Designing an antibody Fv against a DUF3126 protein

The target is a DUF3126 domain-containing protein from Hyphomicrobiales.

Target sequence: MTSEELTKLTRFFQRTFENTSLAVKPRPRIADSAELYAGEEFLGIVTRIEDEGEVSYDLSMSILDFDLEED

Starting Fv, numbered sequentially along each chain: VH: QVQLVQSGAEVKKPGASVKLSCKASGFTFKRSIISWVRQAPGQGLEWMGEIIVYEGNTNYAQKFQGRVTITADTSTSTAYMELSSLRSEDTAVYYCARAPLPIDDDPLSGNYHPINSWGQGTLVTVSS VL: DIQMTQSPSSLSASVGDKVTITCHASQGIEDALAWYQQKPGKAPKPLIYAADTLESGVPSRFSGGGSGADYTLTISSLQPEDFATYYCQQYYGLRLTFGQGTKVEIK

Co-folded model of the target and the binder:
């Protein structure tokens, strides 16, 4: 992904989730993949998908059992 | 505010052990890799090992294998490093450091993340 | 283990100078390389990860480059606060390793 794509994705997540701490960061070994963070917290993987000339992006978040605990 | 707050300075005799603590706050402790890195006076940084907090798995530098033990207590968000059979060459500042652990559907993908937060360091002096 | 070799071990420079530090890995590390700045008595400060991505709040005069086994840190116009020791670190292998450090001193 380009730095421009990462910036656009970051702005999309920030406005959609109303959270300015969200950032999409590059992954060094996977060009079509990036990471979504809230501050210093890893949230999930953003994958660039190109199908029949159309580009889309998937967000995958793994939610662990301990993430659901109220403390 | 991301913080790693380490225990205070230690003075030890050769042959003793030391156990240092590193209290984490401002991030999800279970989603972290905690490394221990030391720096002898006037020397460079030396990675000792790490714990992948969620899984409890450890990786140690070959030089320290058999002498170092890294543990984590998730109930207190605290990592520990114990170094045994201390020698004068073990006199150093010991840092704990955090990297995020991305957890996704492919456990081999995206597992390589740099240290992005450091504790203040703990001086351990080994002298007779 | 992957050995990391920095060059030079030390250098003297003036404010405003361009400074380049190199880091050589004993094998390819696929851009899994970070740079840290350390001042005396302080913990290391992250500067760059993924070979060329600046950490948040790092001035744009810092830049990273290279690929494969050979990487660089460049300071385009040295400032008084940049006099420090710089370390590269690979995080490609299971066992992380640091370069020996490069001390940047005032001339």
């Amino acid at each position: 992904m380009t730095s421009e794509e990462l910036t656009k994705l970051t702005r999309f997540f920030q406005r959609t989730f109303e959270n300015t701490s969200l950032a999409v960061k590059p992954r060094p070994r996977i060009a079509d993949s990036a990471e979504l963070y809230a501050g210093e917290e890893f949230l999930g993987i953003v994958t660039r998908i190109e199908d029949e000339g159309e580009v889309s992006y998937d967000l995958s978040m793994s939610i662990l059992d301990f993430d659901l605990e109220e403390d | 505010q991301v913080q790693l707050v380490q225990s205070g300075a230690e003075v030890k005799k050769p042959g003793a052990s030391v156990k240092l603590s590193c209290k984490a706050s401002g991030f999800t402790f279970k989603r972290s890799i905690i490394s221990w890195v030391r720096q002898a006076p006037g020397q460079g940084l030396e990675w000792m090992g790490e714990i992948i907090v969620y899984e409890g798995n450890t990786n140690y530098a070959q030089k320290f294998q058999g002498r170092v033990t890294i543990t984590a207590d998730t109930s207190t968000s605290t990592a520990y490093m114990e170094l045994s059979s201390l020698r004068s060459e073990d006199t150093a500042v010991y840092y704990c450091a955090r990297a995020p652990l991305p957890i996704d559907d492919d456990p081999l993908s995206g597992n390589y993340h740099p240290i992005n937060s450091w504790g203040q360091g703990t001086l351990v002096t080994v002298s007779s | 283990d992957i050995q990391m070799t920095q060059s030079p071990s030390s250098l003297s420079a003036s404010v405003g100078d361009k400074v380049t530090i190199t880091c050589h890995a004993s094998q390819g590390i696929e851009d899994a390389l970070a740079w840290y700045q350390q001042k005396p008595g302080k913990a290391p400060k992250p500067l760059i990860y993924a070979a060329d991505t600046l950490e948040s709040g790092v001035p744009s005069r810092f830049s990273g480059g290279g690929s494969g086994a050979d990487y660089t840190l460049t300071i385009s116009s040295l400032q008084p606060e940049d006099f420090a020791t710089y370390y590269c670190q690979q995080y490609y292998g299971l066992r992380l390793t640091f370069g020996q450090g490069t001390k940047v001193e005032i001339k």

All structures and binding changes here are computed predictions, unconfirmed by measurement.

Problem: Heavy Ser109 in CDR-H3 grazes target Arg27 and Ile30. What does the replacement heavy S109A do?

Solution: Predicted binding is about the same, so the starting design remains the reference, the design to beat. Alanine keeps both faint contacts, suggesting that the hydroxyl adds little.

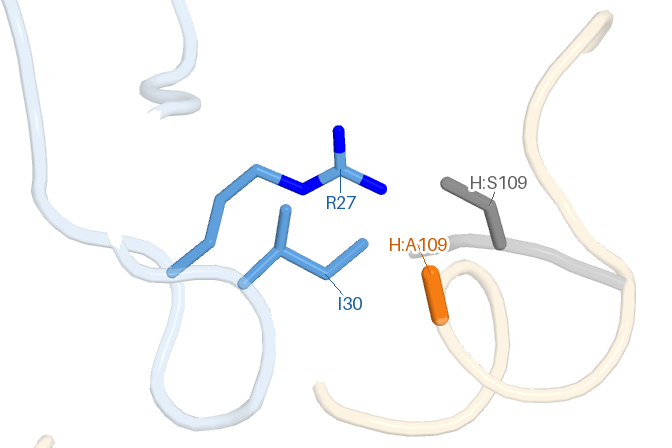
Heavy S109A beside target Arg27 and Ile30, with the old side chain gray, the new one orange and target residues blue. Here and below, any dashes link polar atoms that lie close in one sampled model; only those that persist from model to model count as bonds in the text.

Problem: In CDR-H3, heavy Pro102 rests against target Phe42, and heavy Asn116 hydrogen-bonds to target Glu40. How does heavy P102V + N116T fare?

Solution: The pair is predicted to boost binding and becomes the reference. Threonine preserves the hydrogen bond, while valine touches both Phe42 and target Glu35, against which heavy His113 stops packing. A small branched side chain may fit this strand surface better, though either replacement could be responsible.

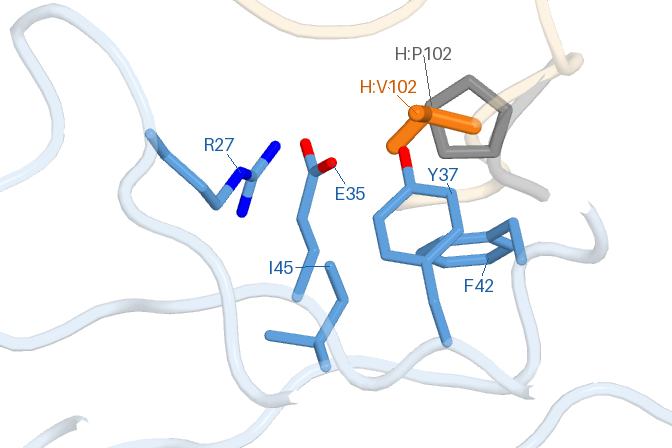
Heavy P102V with target Glu35, Tyr37 and Phe42.

Problem: Heavy Val102 now meets target Glu35 and Phe42, and heavy Ile103 meets target Leu64. What follows from heavy V102L + I103V?

Solution: The modelled interaction gets weaker. Leucine keeps the same partners and Val103 touches target Ser62 and Leu64, but heavy Asp104 loses its packing against target Ile45. Redistributing bulk may nudge the loop out of place.

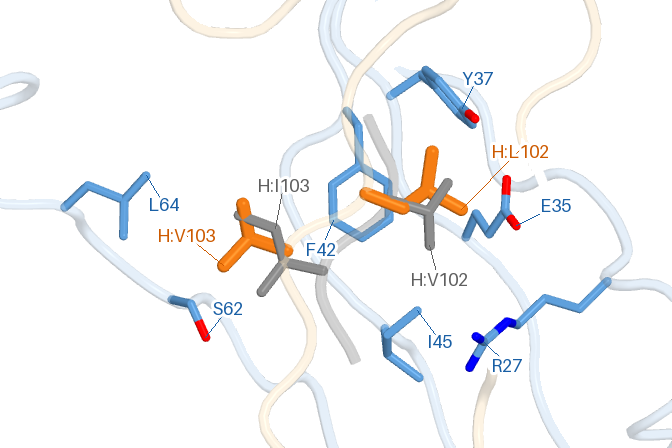
Heavy V102L + I103V among target Glu35, Phe42, Ile45, Ser62 and Leu64.

Problem: Heavy Pro100 lies against target Tyr37, while heavy Asp106 skims target Ile30. How does CDR-H3 take heavy P100M + D106I?

Solution: This candidate is predicted to impair binding. Methionine adds target Phe42 to Tyr37, but isoleucine finds no lasting partner. Heavy Arg98 loses a salt bridge to target Glu41, and light Tyr91 leaves target Pro28. Proline's rigidity may have helped organize the loop.

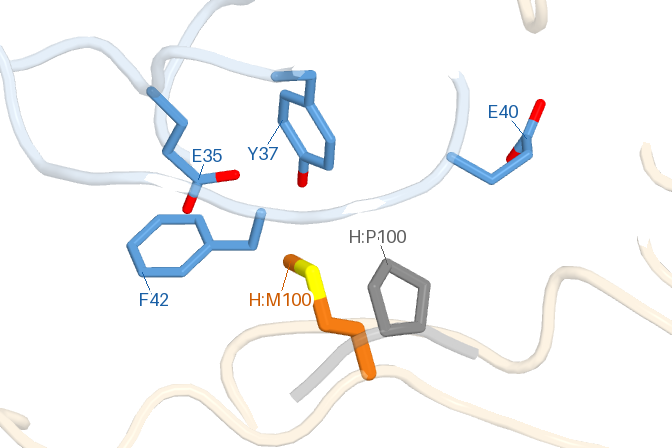
Heavy P100M near target Tyr37 and Phe42.

Problem: Heavy Leu108 in CDR-H3 has no consistent contact with the target. What happens with heavy L108R?

Solution: The modelled interaction gets stronger, making this the reference. Arg108 and heavy Asp106 both settle against target Ile30. Arginine's long side chain probably supplies packing while its charged tip stays solvated.

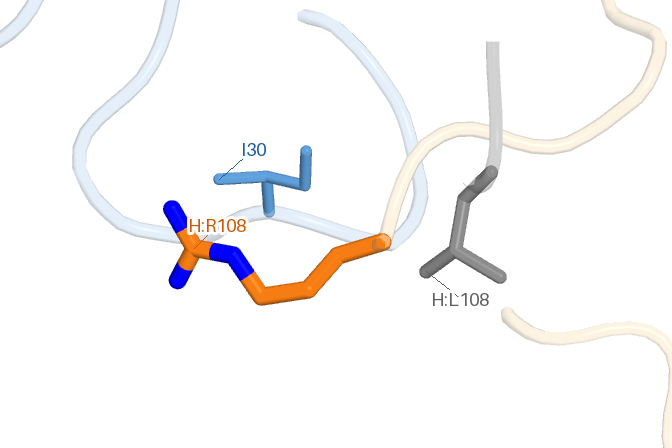
Heavy L108R beside target Ile30, with the earlier binder superimposed on the candidate's pose.

Problem: Heavy Lys30 in CDR-H1 leans on target Phe66, and heavy Asp105 in CDR-H3 lacks a steady partner. What comes of heavy K30L + D105Y?

Solution: Predicted binding hardly moves, and the reference stands. Leucine keeps the Phe66 contact, heavy Thr28 joins it, and tyrosine just reaches target Ser62. These additions may be too peripheral to matter.

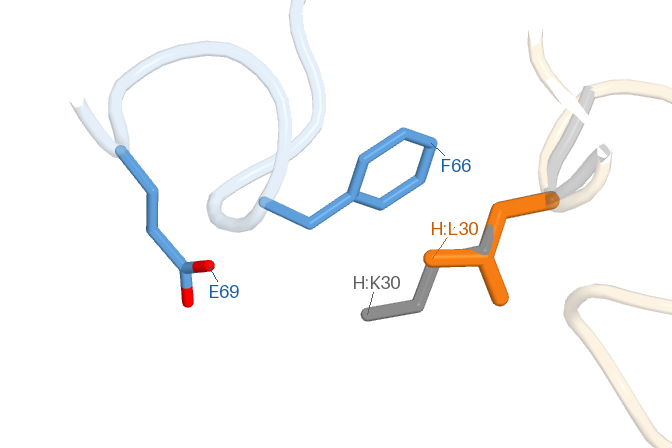
Heavy K30L with target Phe66 and Glu69.

Problem: Heavy Asp104 in CDR-H3 forms a salt bridge with target Arg27 and touches Ile45. Light Asp31 in CDR-L1 grazes target Pro28. What does heavy D104I + light D31E do?

Solution: It is predicted to diminish binding sharply. Isoleucine touches both partners but cannot form the bridge, and glutamate brushes target Arg29. Packing is lost at target Pro28, Ile30 and Glu35. Heavy Asp106 now pairs with Arg27 and heavy Tyr112 hydrogen-bonds to Arg29, apparently without making up for the missing charge.

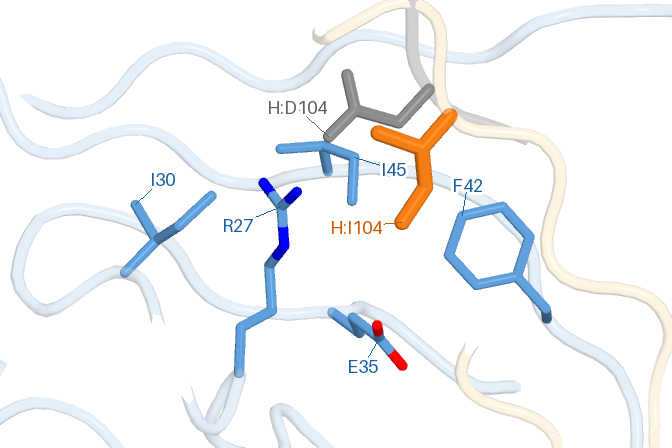
Heavy D104I facing target Arg27 and Ile45.

Problem: Heavy Asn111 in CDR-H3 only skims target Arg29, as light Asp31 does target Pro28. How about heavy N111Y + light D31G?

Solution: The modelled interaction is essentially unchanged, and neither replacement is kept. Tyrosine makes no stable contact, glycine stays near Pro28, and heavy Asp106 slips off target Ile30. Neither original side chain seems to contribute much.

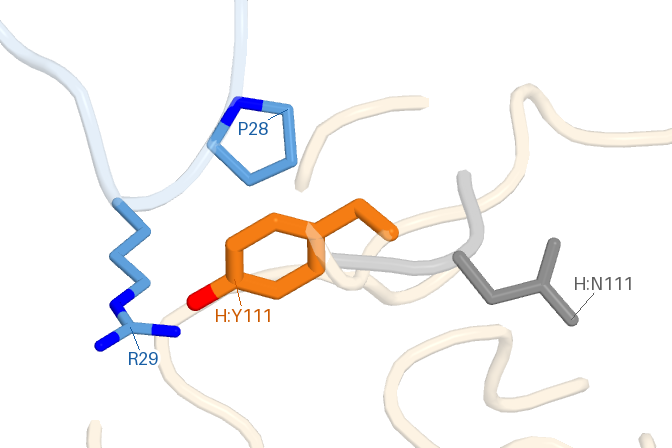
Heavy N111Y near target Pro28 and Arg29.

Problem: Heavy Val102 sits against target Glu35 and Phe42, and heavy Asp104 engages target Arg27 and Ile45. What is the effect of heavy V102M + D104Y?

Solution: The modelled interaction gets much weaker. Both new residues touch the same partners, but the Arg27 salt bridge disappears, along with packing at target Ile30 and Pro28. Lost charge would explain both Asp104 candidates, although each carries another replacement.

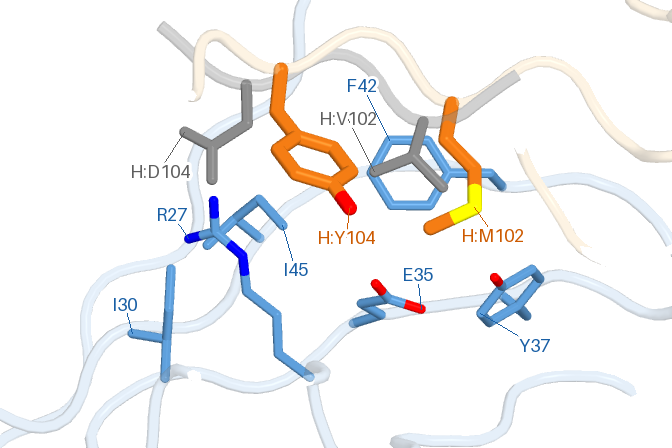
Heavy V102M + D104Y among target Arg27, Glu35, Phe42 and Ile45.

Problem: Heavy Tyr112 in CDR-H3 lies across target Arg27, Pro28 and Glu35, while heavy Val102 contacts Glu35 and Phe42. How does heavy V102M + Y112D compare?

Solution: The pair is predicted to impair binding. Methionine retains valine's partners, while aspartate trades the ring's packing for a salt bridge to target Arg29. That may be a poor exchange, or methionine may be too bulky.

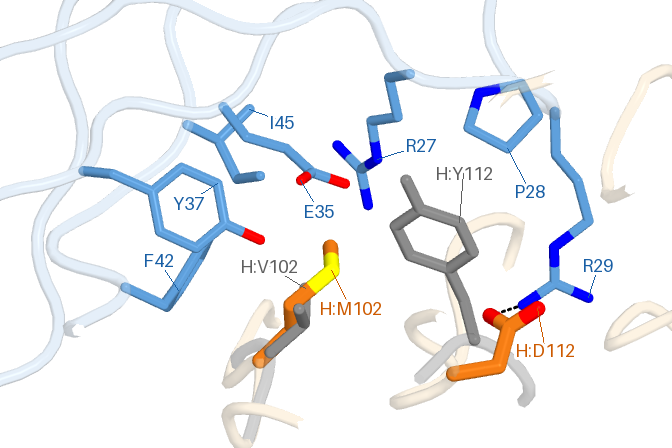
Heavy V102M + Y112D with target Arg27, Pro28, Arg29, Glu35 and Phe42.

Problem: Light Asp31 makes glancing contact with target Pro28. What if light D31N removes its charge?

Solution: Predicted binding holds level, so the reference stays. Asparagine makes the same faint contact, suggesting that the charge matters little here.

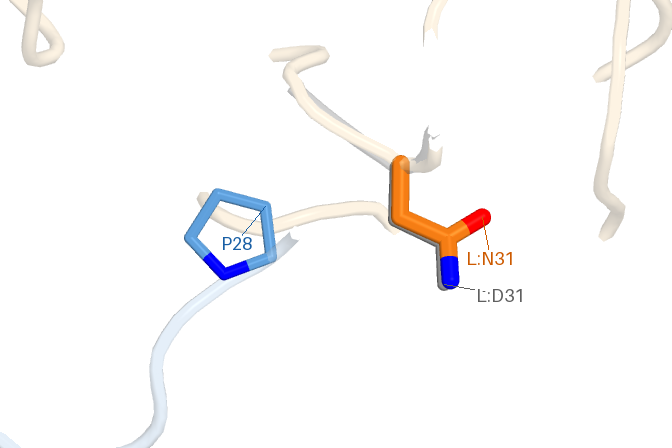
Light D31N beside target Pro28.

Problem: Light Thr53 in CDR-L2 rests on target Pro26, and light Asp31 grazes target Pro28. What does light D31N + T53A bring?

Solution: This candidate is predicted to improve binding and becomes the reference. Since D31N alone made little difference, T53A is the likely contributor, at least in this pairing. Both positions keep their partners, so the contacts do not explain the gain.

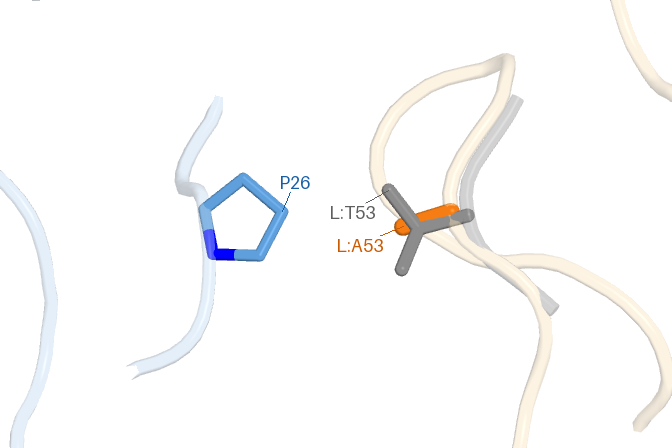
Light T53A against target Pro26.

Problem: Heavy Ser109 now brushes target Arg27, Arg29 and Ile30. How does heavy S109A behave in this setting?

Solution: No real change in binding is predicted, and serine stays. Alanine brushes the same residues, again suggesting a dispensable hydroxyl.

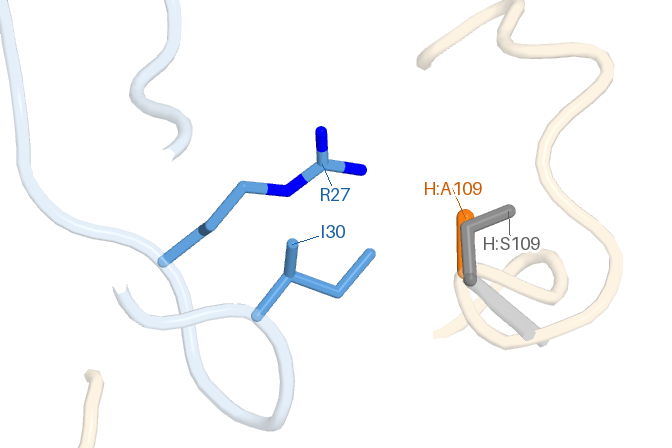
Heavy S109A with target Arg27 and Ile30.

Problem: Heavy Arg31 in CDR-H1 hydrogen-bonds to the target's Ser62 backbone, lies against Leu64 and Phe66, and forms a salt bridge with Asp67. Light Glu30 in CDR-L1 holds target Arg29 through packing, a salt bridge and a backbone hydrogen bond. What follows from heavy R31V + light E30D?

Solution: The pair is predicted to diminish binding greatly. The candidate cannot be placed reliably on the target, so its contacts are unknown. Valine lacks arginine's reach and charge, and aspartate is shorter than glutamate; either could matter.

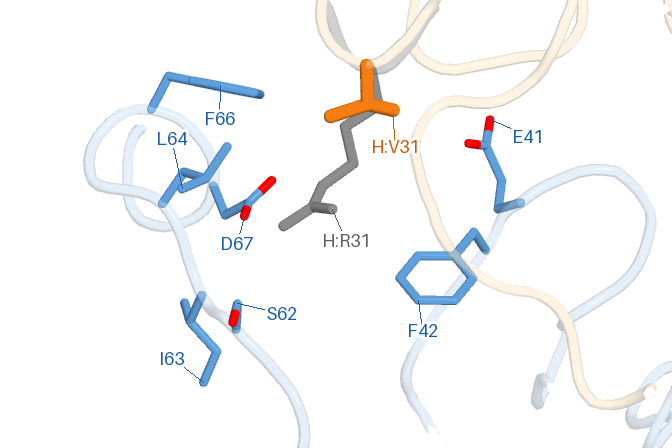
Heavy R31V superimposed on the reference pose, with target Ser62, Leu64, Phe66 and Asp67.

Problem: Heavy Ile103 nestles against target Ser62 and Leu64, and heavy Gly110 skims target Arg29. What does heavy I103E + G110Y do in CDR-H3?

Solution: The modelled interaction gets weaker. Glutamate only grazes target Phe42, Ile45, Ser62 and Leu64, and tyrosine finds no steady partner. A charge probably suits this largely hydrophobic patch poorly, though losing glycine's flexibility could contribute.

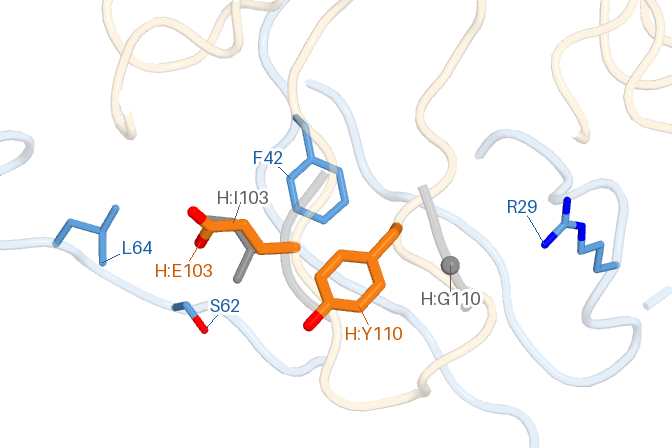
Heavy I103E + G110Y with target Arg29, Phe42, Ser62 and Leu64.

Problem: Heavy Arg31 engages target Ser62, Leu64, Phe66 and Asp67, while heavy Ser117 in CDR-H3 just reaches target Glu40. How does heavy R31Y + S117D fare?

Solution: It is predicted to impair binding severely, and no trustworthy bound arrangement emerges. The shared result of both Arg31 candidates points to arginine's importance, but aspartate might also repel Glu40.

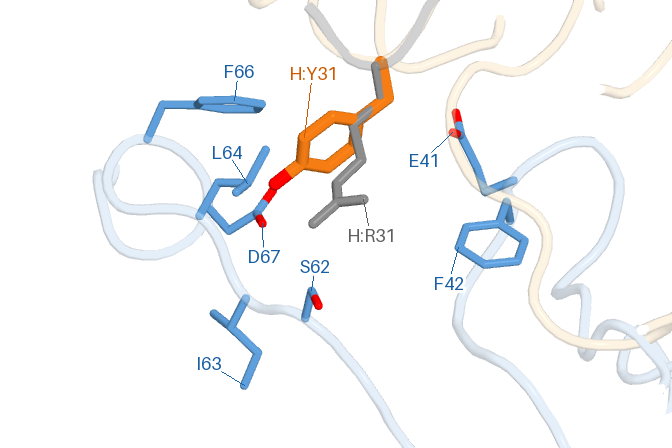
Heavy R31Y superimposed on the reference pose, with target Ser62, Leu64, Phe66 and Asp67.

Problem: Heavy Lys30 still leans on target Phe66. What does heavy K30L do alone?

Solution: Predicted binding stays about level, and lysine is retained. Leucine touches the same ring, so a hydrocarbon stretch from either residue seems sufficient.

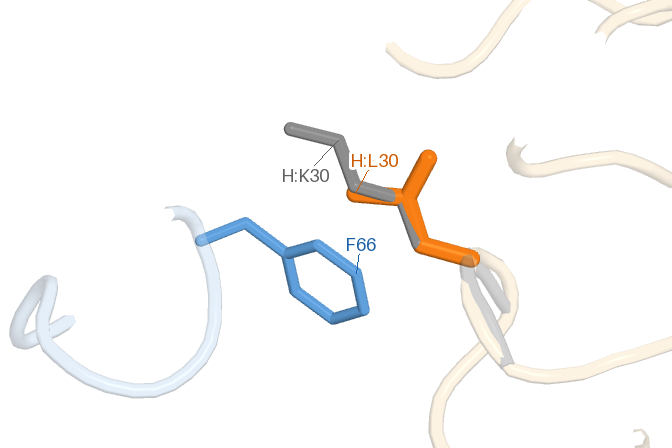
Heavy K30L against target Phe66.

The best design overall carries heavy P102V + L108R + N116T and light D31N + T53A. Its modelled interaction is much stronger than the starting design's, with moderate confidence in the interface.

Final Fv: VH: QVQLVQSGAEVKKPGASVKLSCKASGFTFKRSIISWVRQAPGQGLEWMGEIIVYEGNTNYAQKFQGRVTITADTSTSTAYMELSSLRSEDTAVYYCARAPLVIDDDPRSGNYHPITSWGQGTLVTVSS VL: DIQMTQSPSSLSASVGDKVTITCHASQGIENALAWYQQKPGKAPKPLIYAADALESGVPSRFSGGGSGADYTLTISSLQPEDFATYYCQQYYGLRLTFGQGTKVEIK

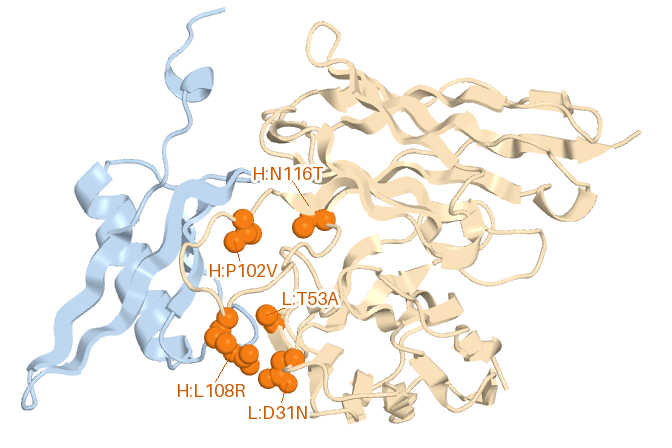
The final complex, with the target pale blue, the binder pale orange and side chains that differ from the start as orange spheres.

The predictions favor a binder that matches this target's charges: heavy Arg31 for target Asp67, heavy Arg98 for target Glu41, heavy Asp104 for target Arg27, and light Glu30 for target Arg29. Every large predicted loss involves replacing heavy Arg31 or Asp104, though always alongside another change.

Around these pairs, they favor closely fitted packing: heavy Pro100 on target Tyr37, compact heavy Val102 on target Glu35 and Phe42, hydrophobic heavy Ile103 on target Leu64, aromatic heavy Tyr112 on target Pro28, and small light Ala53 on target Pro26. Arginine is preferred to leucine at heavy position 108, although its Ile30 contact is not evident in the final model. The changes to avoid appear to be removing the charged anchors, enlarging heavy Val102, and putting acidic residues in place of heavy Ile103 or Tyr112.